Interviewer: The target is mitochondrial Cx9C motif-containing protein 4 from Helotiales, or possibly one domain of it, and the binder is a nanobody.

Target sequence: MLKRQRIQACLGKNSYQESKCQAQIDALYECCNSFYARNGDEAKSVCCPQASLLRLKMKQRAEESSKR

Starting design: QVQLVESGGGSVQAGGSLRLSCVASGDIFSIFEVGWFRQAPGKEREGVAALIVSSGRTYYADSVKGRFTVSLDNAKNTVYLQMNSLKPEDTALYYCAASVDDSGIYGLESDMDYWGQGTQVTVSA

Folding the sequences together gives this model.
Amino acid sequence: MLKRQRIQACLGKNSYQESKCQAQIDALYECCNSFYARNGDEAKSVCCPQASLLRLKMKQRAEESSKR
Amino acid sequence: QVQLVESGGGSVQAGGSLRLSCVASGDIFSIFEVGWFRQAPGKEREGVAALIVSSGRTYYADSVKGRFTVSLDNAKNTVYLQMNSLKPEDTALYYCAASVDDSGIYGLESDMDYWGQGTQVTVSA
Repeated sequence: MLKRQRIQACLGKNSYQESKCQAQIDALYECCNSFYARNGDEAKSVCCPQASLLRLKMKQRAEESSKR
Repeated sequence: QVQLVESGGGSVQAGGSLRLSCVASGDIFSIFEVGWFRQAPGKEREGVAALIVSSGRTYYADSVKGRFTVSLDNAKNTVYLQMNSLKPEDTALYYCAASVDDSGIYGLESDMDYWGQGTQVTVSA
């Protein structure tokens, strides 16, 4: 919950410019990835996307990073 | 498939108000989030407001908090952006957009699956 609150505060402050909040976004997704590694993909957290969507988003972000 | 159509743009003087509408049609029950975005000439597109359909929770850019309100009328499949106390820097082409997935982060342009055509808002000094 605190990581998501920090992301939404960062986005609000920066006119929802995703590029200005990358570190906070990455921190959330890494935390969610660890959650599923410990608890299995069927576990639930109100702060995390479903495991399959999380993997898609992390893959997309990694691909965009390698293109730069 | 979802179609989004914005309306309600126009010209007003600073201090004025406008209400934008975003009418959704098609597979509307798949929509998780509706966001409002804007782009001024020569600038990057920025997020303005978002609404989570299931909960009614709303999010705003700090620059519009207290002045803009996003709302949903389920009976009309319409999301509104009420814009009060308008300033010249609010001049932009305004878009509504919708996502079908809960990424855990809200108001992100990159999460949006469907986009409207845009409606122009011009605020004169």

How does it sit?

Designer: Every structure and outcome here is computed, not measured. Numbering is sequential along each chain, not by an antibody scheme. The binder's CDR3 loop makes most contacts: Ile105 lies against target Ile7, Ile25, Leu28 and Tyr29, Tyr106 meets target Arg4 and Gln8, and Asp111 forms a salt bridge with target Lys57. CDR2 adds Tyr59 against target Gln8, while the framework touches target Gly12, Lys13, Ser15 and Gln17.

Interviewer: Each round starts from the baseline, the best design so far. L108Y+E109A: keep or toss?

Designer: Keep; predicted binding improves, making this the baseline. Binder Tyr108 retains leucine's contacts with target Leu11 and Glu18, reaches Ile25, and hydrogen-bonds to Gln22 and the Glu18 backbone. Binder Ala109 rests against target Glu18, where glutamate had no steady contact. Both the added bonds and the removal of an acid near Glu18 may help.

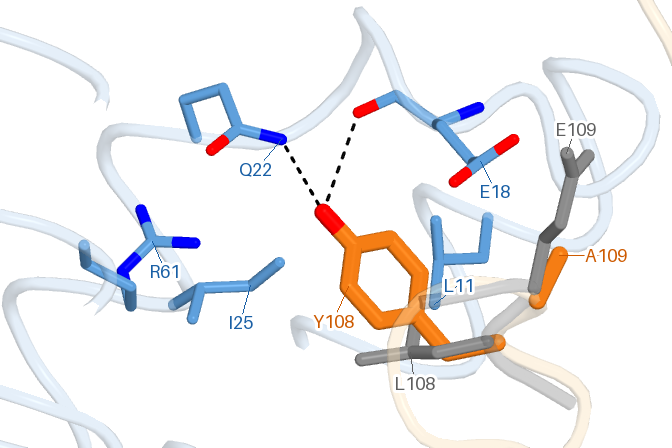
L108Y+E109A near target Leu11, Glu18, Gln22 and Ile25, with old side chains gray, new ones orange and target residues blue. Each close-up shows one of several predicted models, with close polar atoms joined by dashes; a bond that most other predictions lack is treated as absent in the text.

Interviewer: Is binding impaired by Y59M+S110G?

Designer: Yes, severely in the prediction, and no reliable pose emerges. In the baseline, binder Tyr59 lies against target Gln8 and binder Ser110 hydrogen-bonds to target Glu18. Losing the ring or the hydroxyl could matter, as could glycine's flexibility.

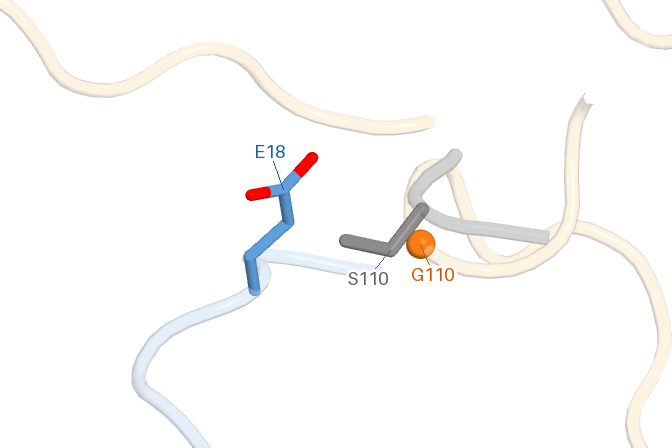
S110G beside target Glu18.

Interviewer: Should I worry about S103Y+G104I?

Designer: Yes, binding is predicted to worsen sharply, with no settled placement. Binder Ser103 has a backbone hydrogen bond to target Tyr29, and binder Gly104 grazes target Arg4, Leu28, Cys47 and Pro49. A large ring beside a stiff, branched residue may not fit this turn.

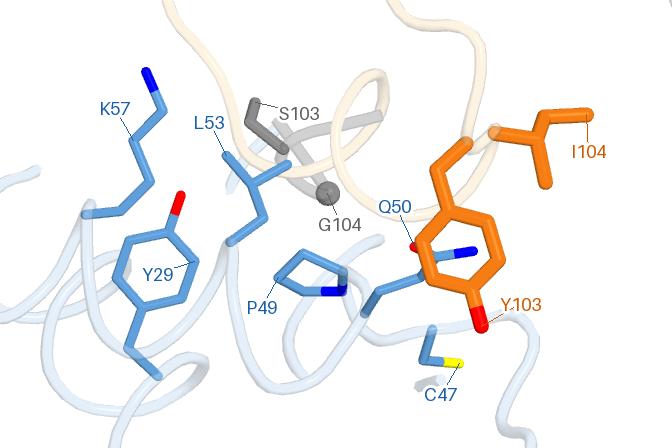
S103Y+G104I laid onto the earlier pose, near target Tyr29, Cys47, Pro49 and Leu53.

Interviewer: Following S55D+G104M, how does the binder compare with the baseline?

Designer: It is predicted to bind better, so both substitutions carry forward. Where glycine hardly made contact, binder Met104 nestles against target Arg4, Cys47, Cys48 and Pro49. Its flexible, nonpolar chain probably fills spare room. Binder position 55, in CDR2, has no steady contact before or after, making methionine the likelier contributor.

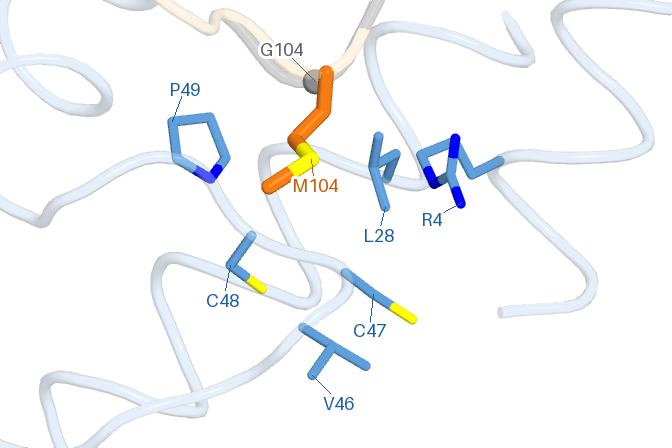
G104M among target Arg4, Cys47, Cys48 and Pro49.

Interviewer: A109G+D111E: keep or toss?

Designer: Toss; predicted binding falls steeply and the pose is uncertain. Glycine removes the binder methyl group that touches target Glu18. Glutamate keeps binder Asp111's charge, but its extra length may misalign the salt bridge with target Lys57.

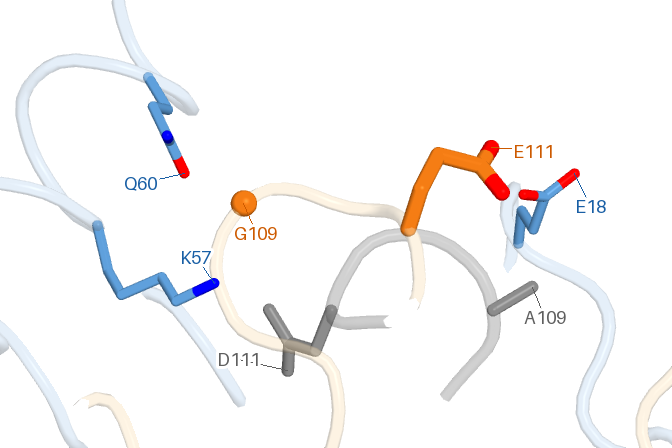
A109G+D111E laid onto the earlier pose, near target Glu18 and Lys57.

Interviewer: Does Y59I+S103R+Y108H impair binding?

Designer: Yes, heavily, by the prediction, leaving no trustworthy pose. Three binder contact points change together: Tyr59 at target Gln8, Ser103 at target Tyr29, and Tyr108 around target Glu18. Histidine may be too short for tyrosine's hydrogen bonds, but the blame can't be divided.

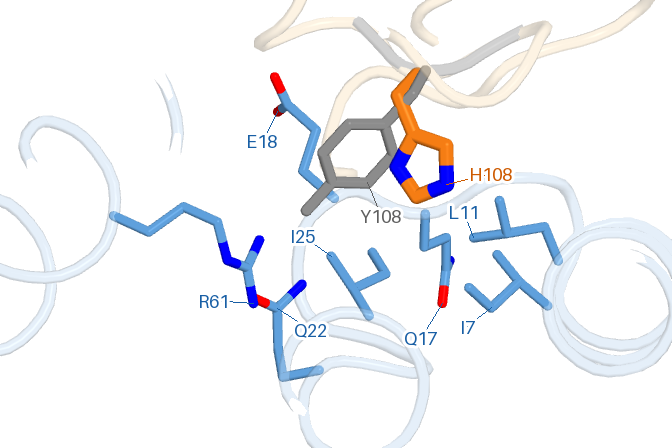
Y108H laid onto the earlier pose, near target Leu11, Glu18, Gln22 and Ile25.

Interviewer: Might D101I+D102I+I105W wreck binding?

Designer: It might; predicted binding is far worse, without a dependable pose. Binder Asp101 contacts target Leu53, and binder Asp102 only brushes that area. Binder Ile105 fits against target Ile7, Ile25 and Tyr29, where tryptophan may be too bulky. Replacing both aspartates could also reshape the loop.

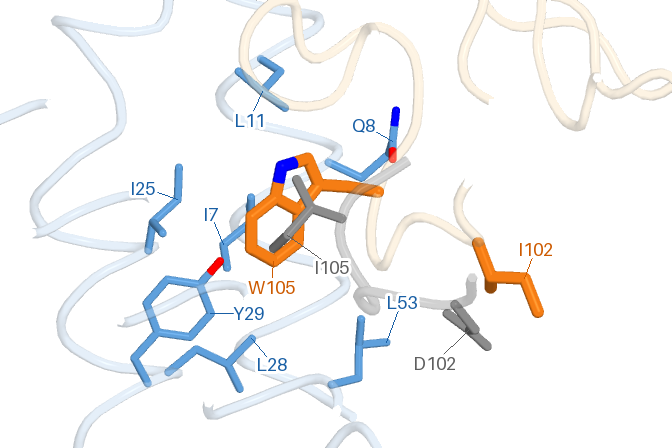
I105W and D102I near target Ile7, Ile25, Tyr29 and Leu53.

Interviewer: How does D101F+S103T+D113N compare with the baseline?

Designer: Its predicted binding is better, and it becomes the baseline. Binder Phe101 offers target Leu53 a nonpolar ring in place of an acid. Binder Thr103 keeps the backbone bond to target Tyr29 and adds contact with Lys57, plausibly through its extra methyl. Binder position 113 has no steady contact either way. No single substitution can take the credit.

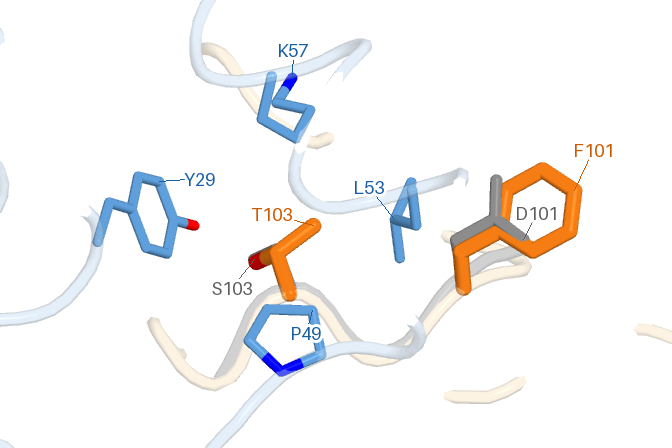
S103T and D101F near target Tyr29, Leu53 and Lys57.

Interviewer: Keep or toss T103S+M104G?

Designer: Toss; modelled binding is much worse. Binder Ser103 still bonds to target Tyr29 but loses Lys57. Binder Gly104 gives up methionine's packing against target Arg4, Cys47, Cys48 and Pro49, along with a backbone bond to Arg4. The smaller residues seem to leave this surface underfilled.

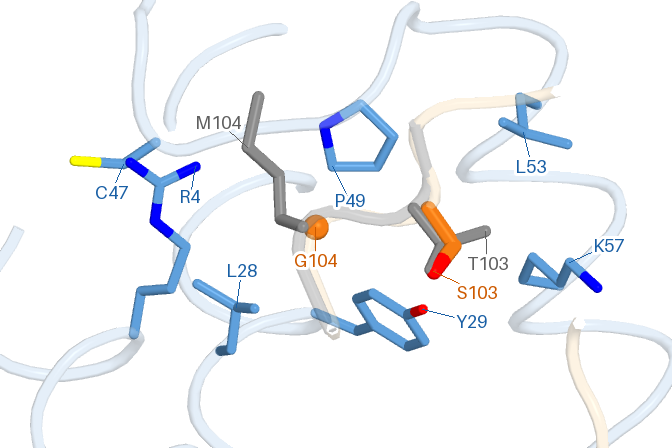
M104G and T103S near target Arg4, Tyr29, Cys47, Pro49 and Lys57.

Interviewer: Is binding impaired by M104G+Y108L?

Designer: Yes, the predicted loss is large. Binder Gly104 holds the backbone bond to target Arg4 but loses methionine's packing. Binder Leu108 still touches target Leu11 and Glu18, yet loses Ile25 and tyrosine's hydrogen bonds, which in this baseline include target Arg61. New contacts elsewhere apparently don't compensate.

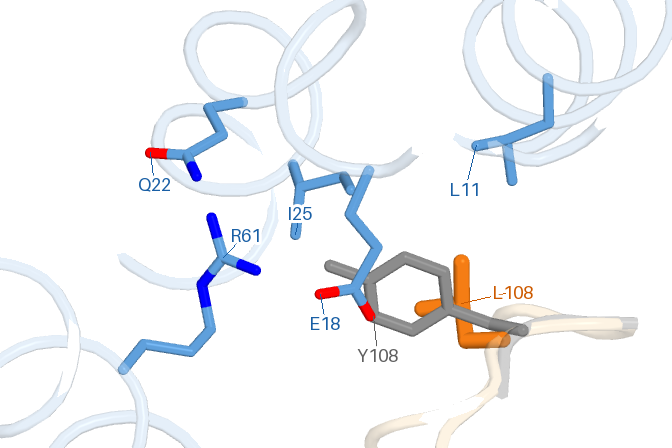
Y108L near target Leu11, Glu18, Gln22, Ile25 and Arg61.

Interviewer: Should Y59N+F101M+Y106M worry me?

Designer: Yes, binding is predicted to worsen. Binder Met106 keeps the backbone bond to target Gln8 but loses the ring's packing against Arg4 and Gln8. Binder Asn59 trades contact with target Gln8 for a hydrogen bond to Tyr16, while binder Met101 still touches target Leu53. Flat rings may cover the long Arg4 and Gln8 side chains better.

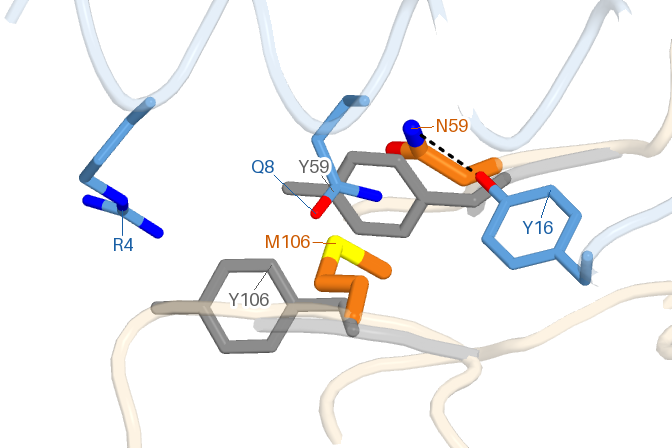
Y106M and Y59N near target Arg4, Gln8 and Tyr16.

Interviewer: After Y59F+I105Q+Y106L, where does the binder stand?

Designer: Far below the baseline in predicted binding, with no convincing pose. Glutamine puts a polar group where binder Ile105 meets target Ile7 and Ile25, which is probably costly. The binder also loses its Tyr106 ring at target Arg4 and Gln8, and the hydroxyl of its Tyr59.

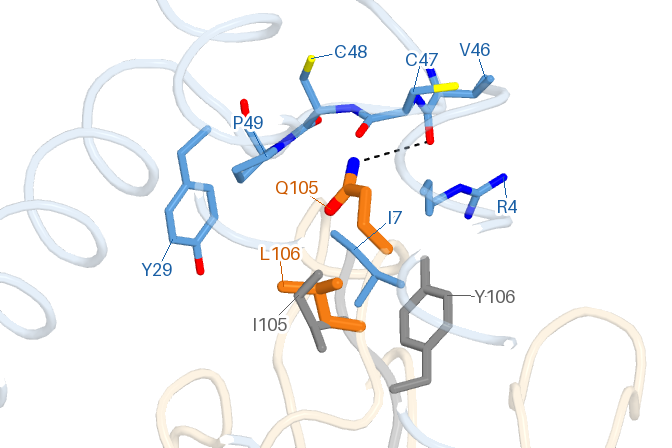
I105Q and Y106L near target Arg4, Ile7 and Tyr29.

Interviewer: Y59N+Y108H: keep or toss?

Designer: Toss; predicted binding drops sharply and no pose is credible. Binder Asn59 appeared earlier in a variant that still docked, whereas both variants with binder His108 lack a reliable pose. That points toward the loss of tyrosine's reach to target Gln22 and Arg61, without proving it.

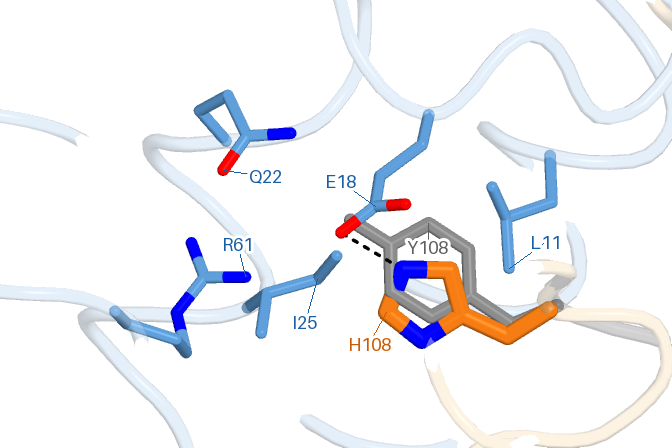
Y108H near target Leu11, Glu18, Gln22 and Arg61.

Interviewer: Is binding impaired by F101H+S110K?

Designer: No, it's predicted to be preserved, and the baseline stays. Binder His101 touches target Leu53 as phenylalanine does. Binder Lys110 gives up serine's hydrogen bonds to target Glu18, but lies against it and forms a salt bridge with Glu64. The gains and losses may cancel.

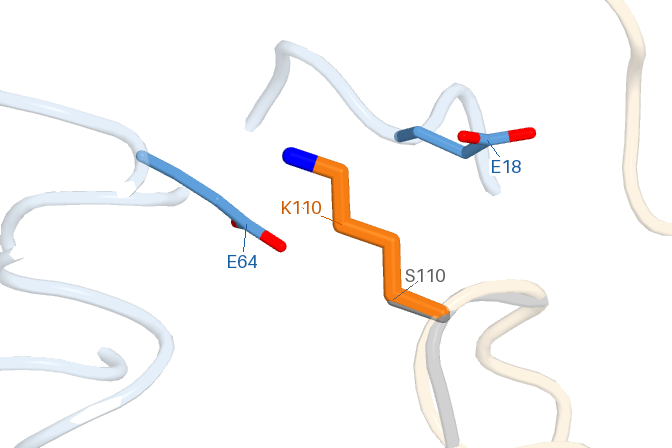
S110K near target Glu18 and Glu64.

Interviewer: Should I be concerned about T103G+A109E?

Designer: Yes, binding is expected to be much worse. Binder Gly103 loses threonine's bond to target Tyr29 and its contact with Lys57. Binder Glu109 no longer rests on target Glu18, and the salt bridge from framework Arg45 to that glutamate disappears. Charge repulsion may contribute.

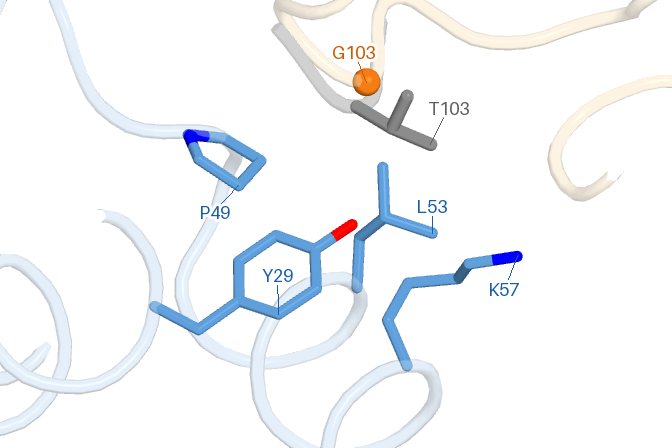
T103G near target Tyr29, Pro49, Leu53 and Lys57.

Interviewer: Following T103S+M104G+A109E, how does binding compare?

Designer: It is predicted to be far worse than the baseline's, and the pose is unresolved. These reversions remove the binder's side chain at target Cys47 to Pro49, trim the one at target Lys57, and return an acid near target Glu18. The costs may accumulate.

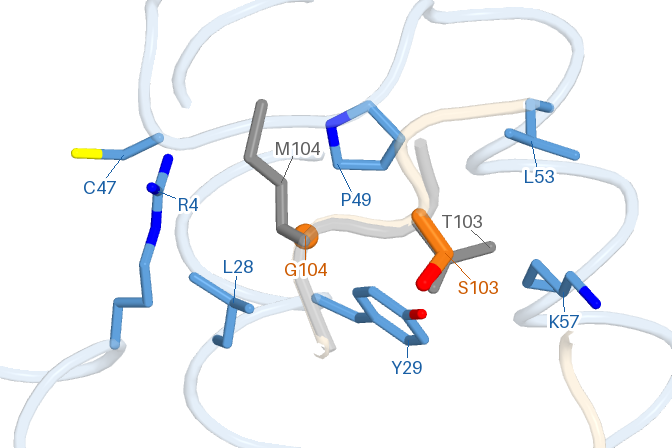
M104G and T103S near target Arg4, Tyr29, Cys47, Pro49 and Lys57.

Interviewer: T103S+A109E: keep or toss?

Designer: Toss; predicted binding is far worse even with binder Met104 present. Binder Ser103 keeps its bond to target Tyr29 but loses Lys57. Binder Glu109 gains a backbone bond to target Glu18, yet brings two negative charges close together, and binder Arg45 again loses its salt bridge. Repulsion is plausible, though the serine may share the blame.

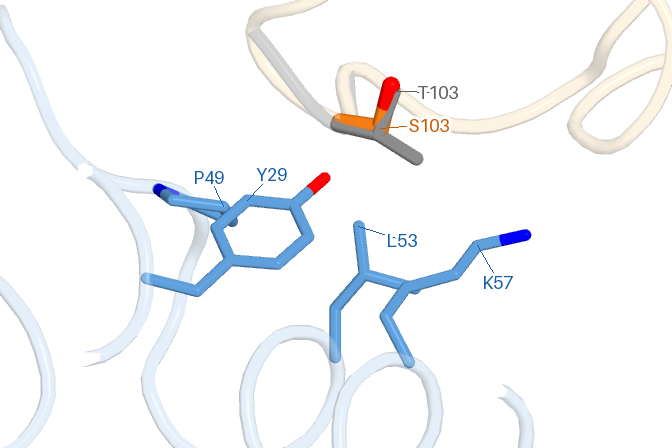
T103S near target Tyr29, Pro49, Leu53 and Lys57.

Interviewer: Is binding impaired by T103S+M104G+Y108L?

Designer: Yes, greatly, in the prediction. Binder Ser103 only skims target Tyr29, binder Gly104 keeps just its backbone bond to target Arg4, and binder Leu108 lacks tyrosine's hydrogen bonds. Framework Glu44 also lets go of target Gln17 and Ser19. The interface appears to loosen in several places.

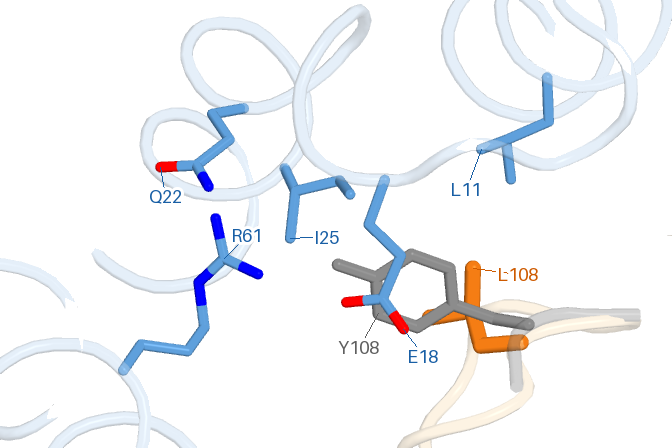
Y108L near target Leu11, Glu18, Gln22, Ile25 and Arg61.

Interviewer: Which design comes out best overall?

Designer: The baseline from round eight, carrying S55D+D101F+S103T+G104M+L108Y+E109A+D113N. It is predicted to bind far better than the start, with a confidently modelled interface.

Final design: QVQLVESGGGSVQAGGSLRLSCVASGDIFSIFEVGWFRQAPGKEREGVAALIVSDGRTYYADSVKGRFTVSLDNAKNTVYLQMNSLKPEDTALYYCAASVFDTMIYGYASDMNYWGQGTQVTVSA

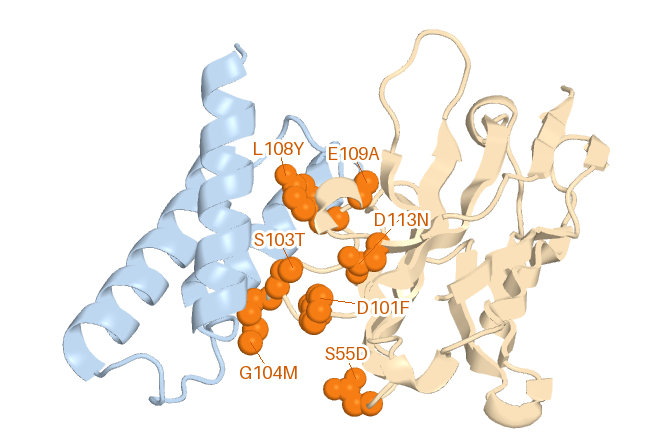
The whole final complex, with the target pale blue, the binder pale orange and side chains that differ from the start as orange spheres.

Interviewer: So what does this target want from a binder?

Designer: The predictions favor a closely fitted CDR3, though substitutions came in groups, so individual preferences are inferences. Binder position 104 suits a long, flexible, nonpolar chain such as methionine against target Cys47 to Pro49. Position 108 suits tyrosine, which combines packing with hydrogen bonds around target Glu18 and Gln22. Beside these, they favor a small uncharged alanine at 109 and threonine at 103.

The best design also keeps binder Ile105 on the target's hydrophobic helix surface, Tyr59 and Tyr106 at target Gln8, Asp111 paired with target Lys57, and framework contacts from target Gly12 to Ser19. Binder positions 101 and 110 seem more tolerant, accepting histidine and lysine together. The predictions argue against an acid at binder 109, shrinking 104 or 108, glycine or bulky residues at 103, and oversized or polar replacements at 105.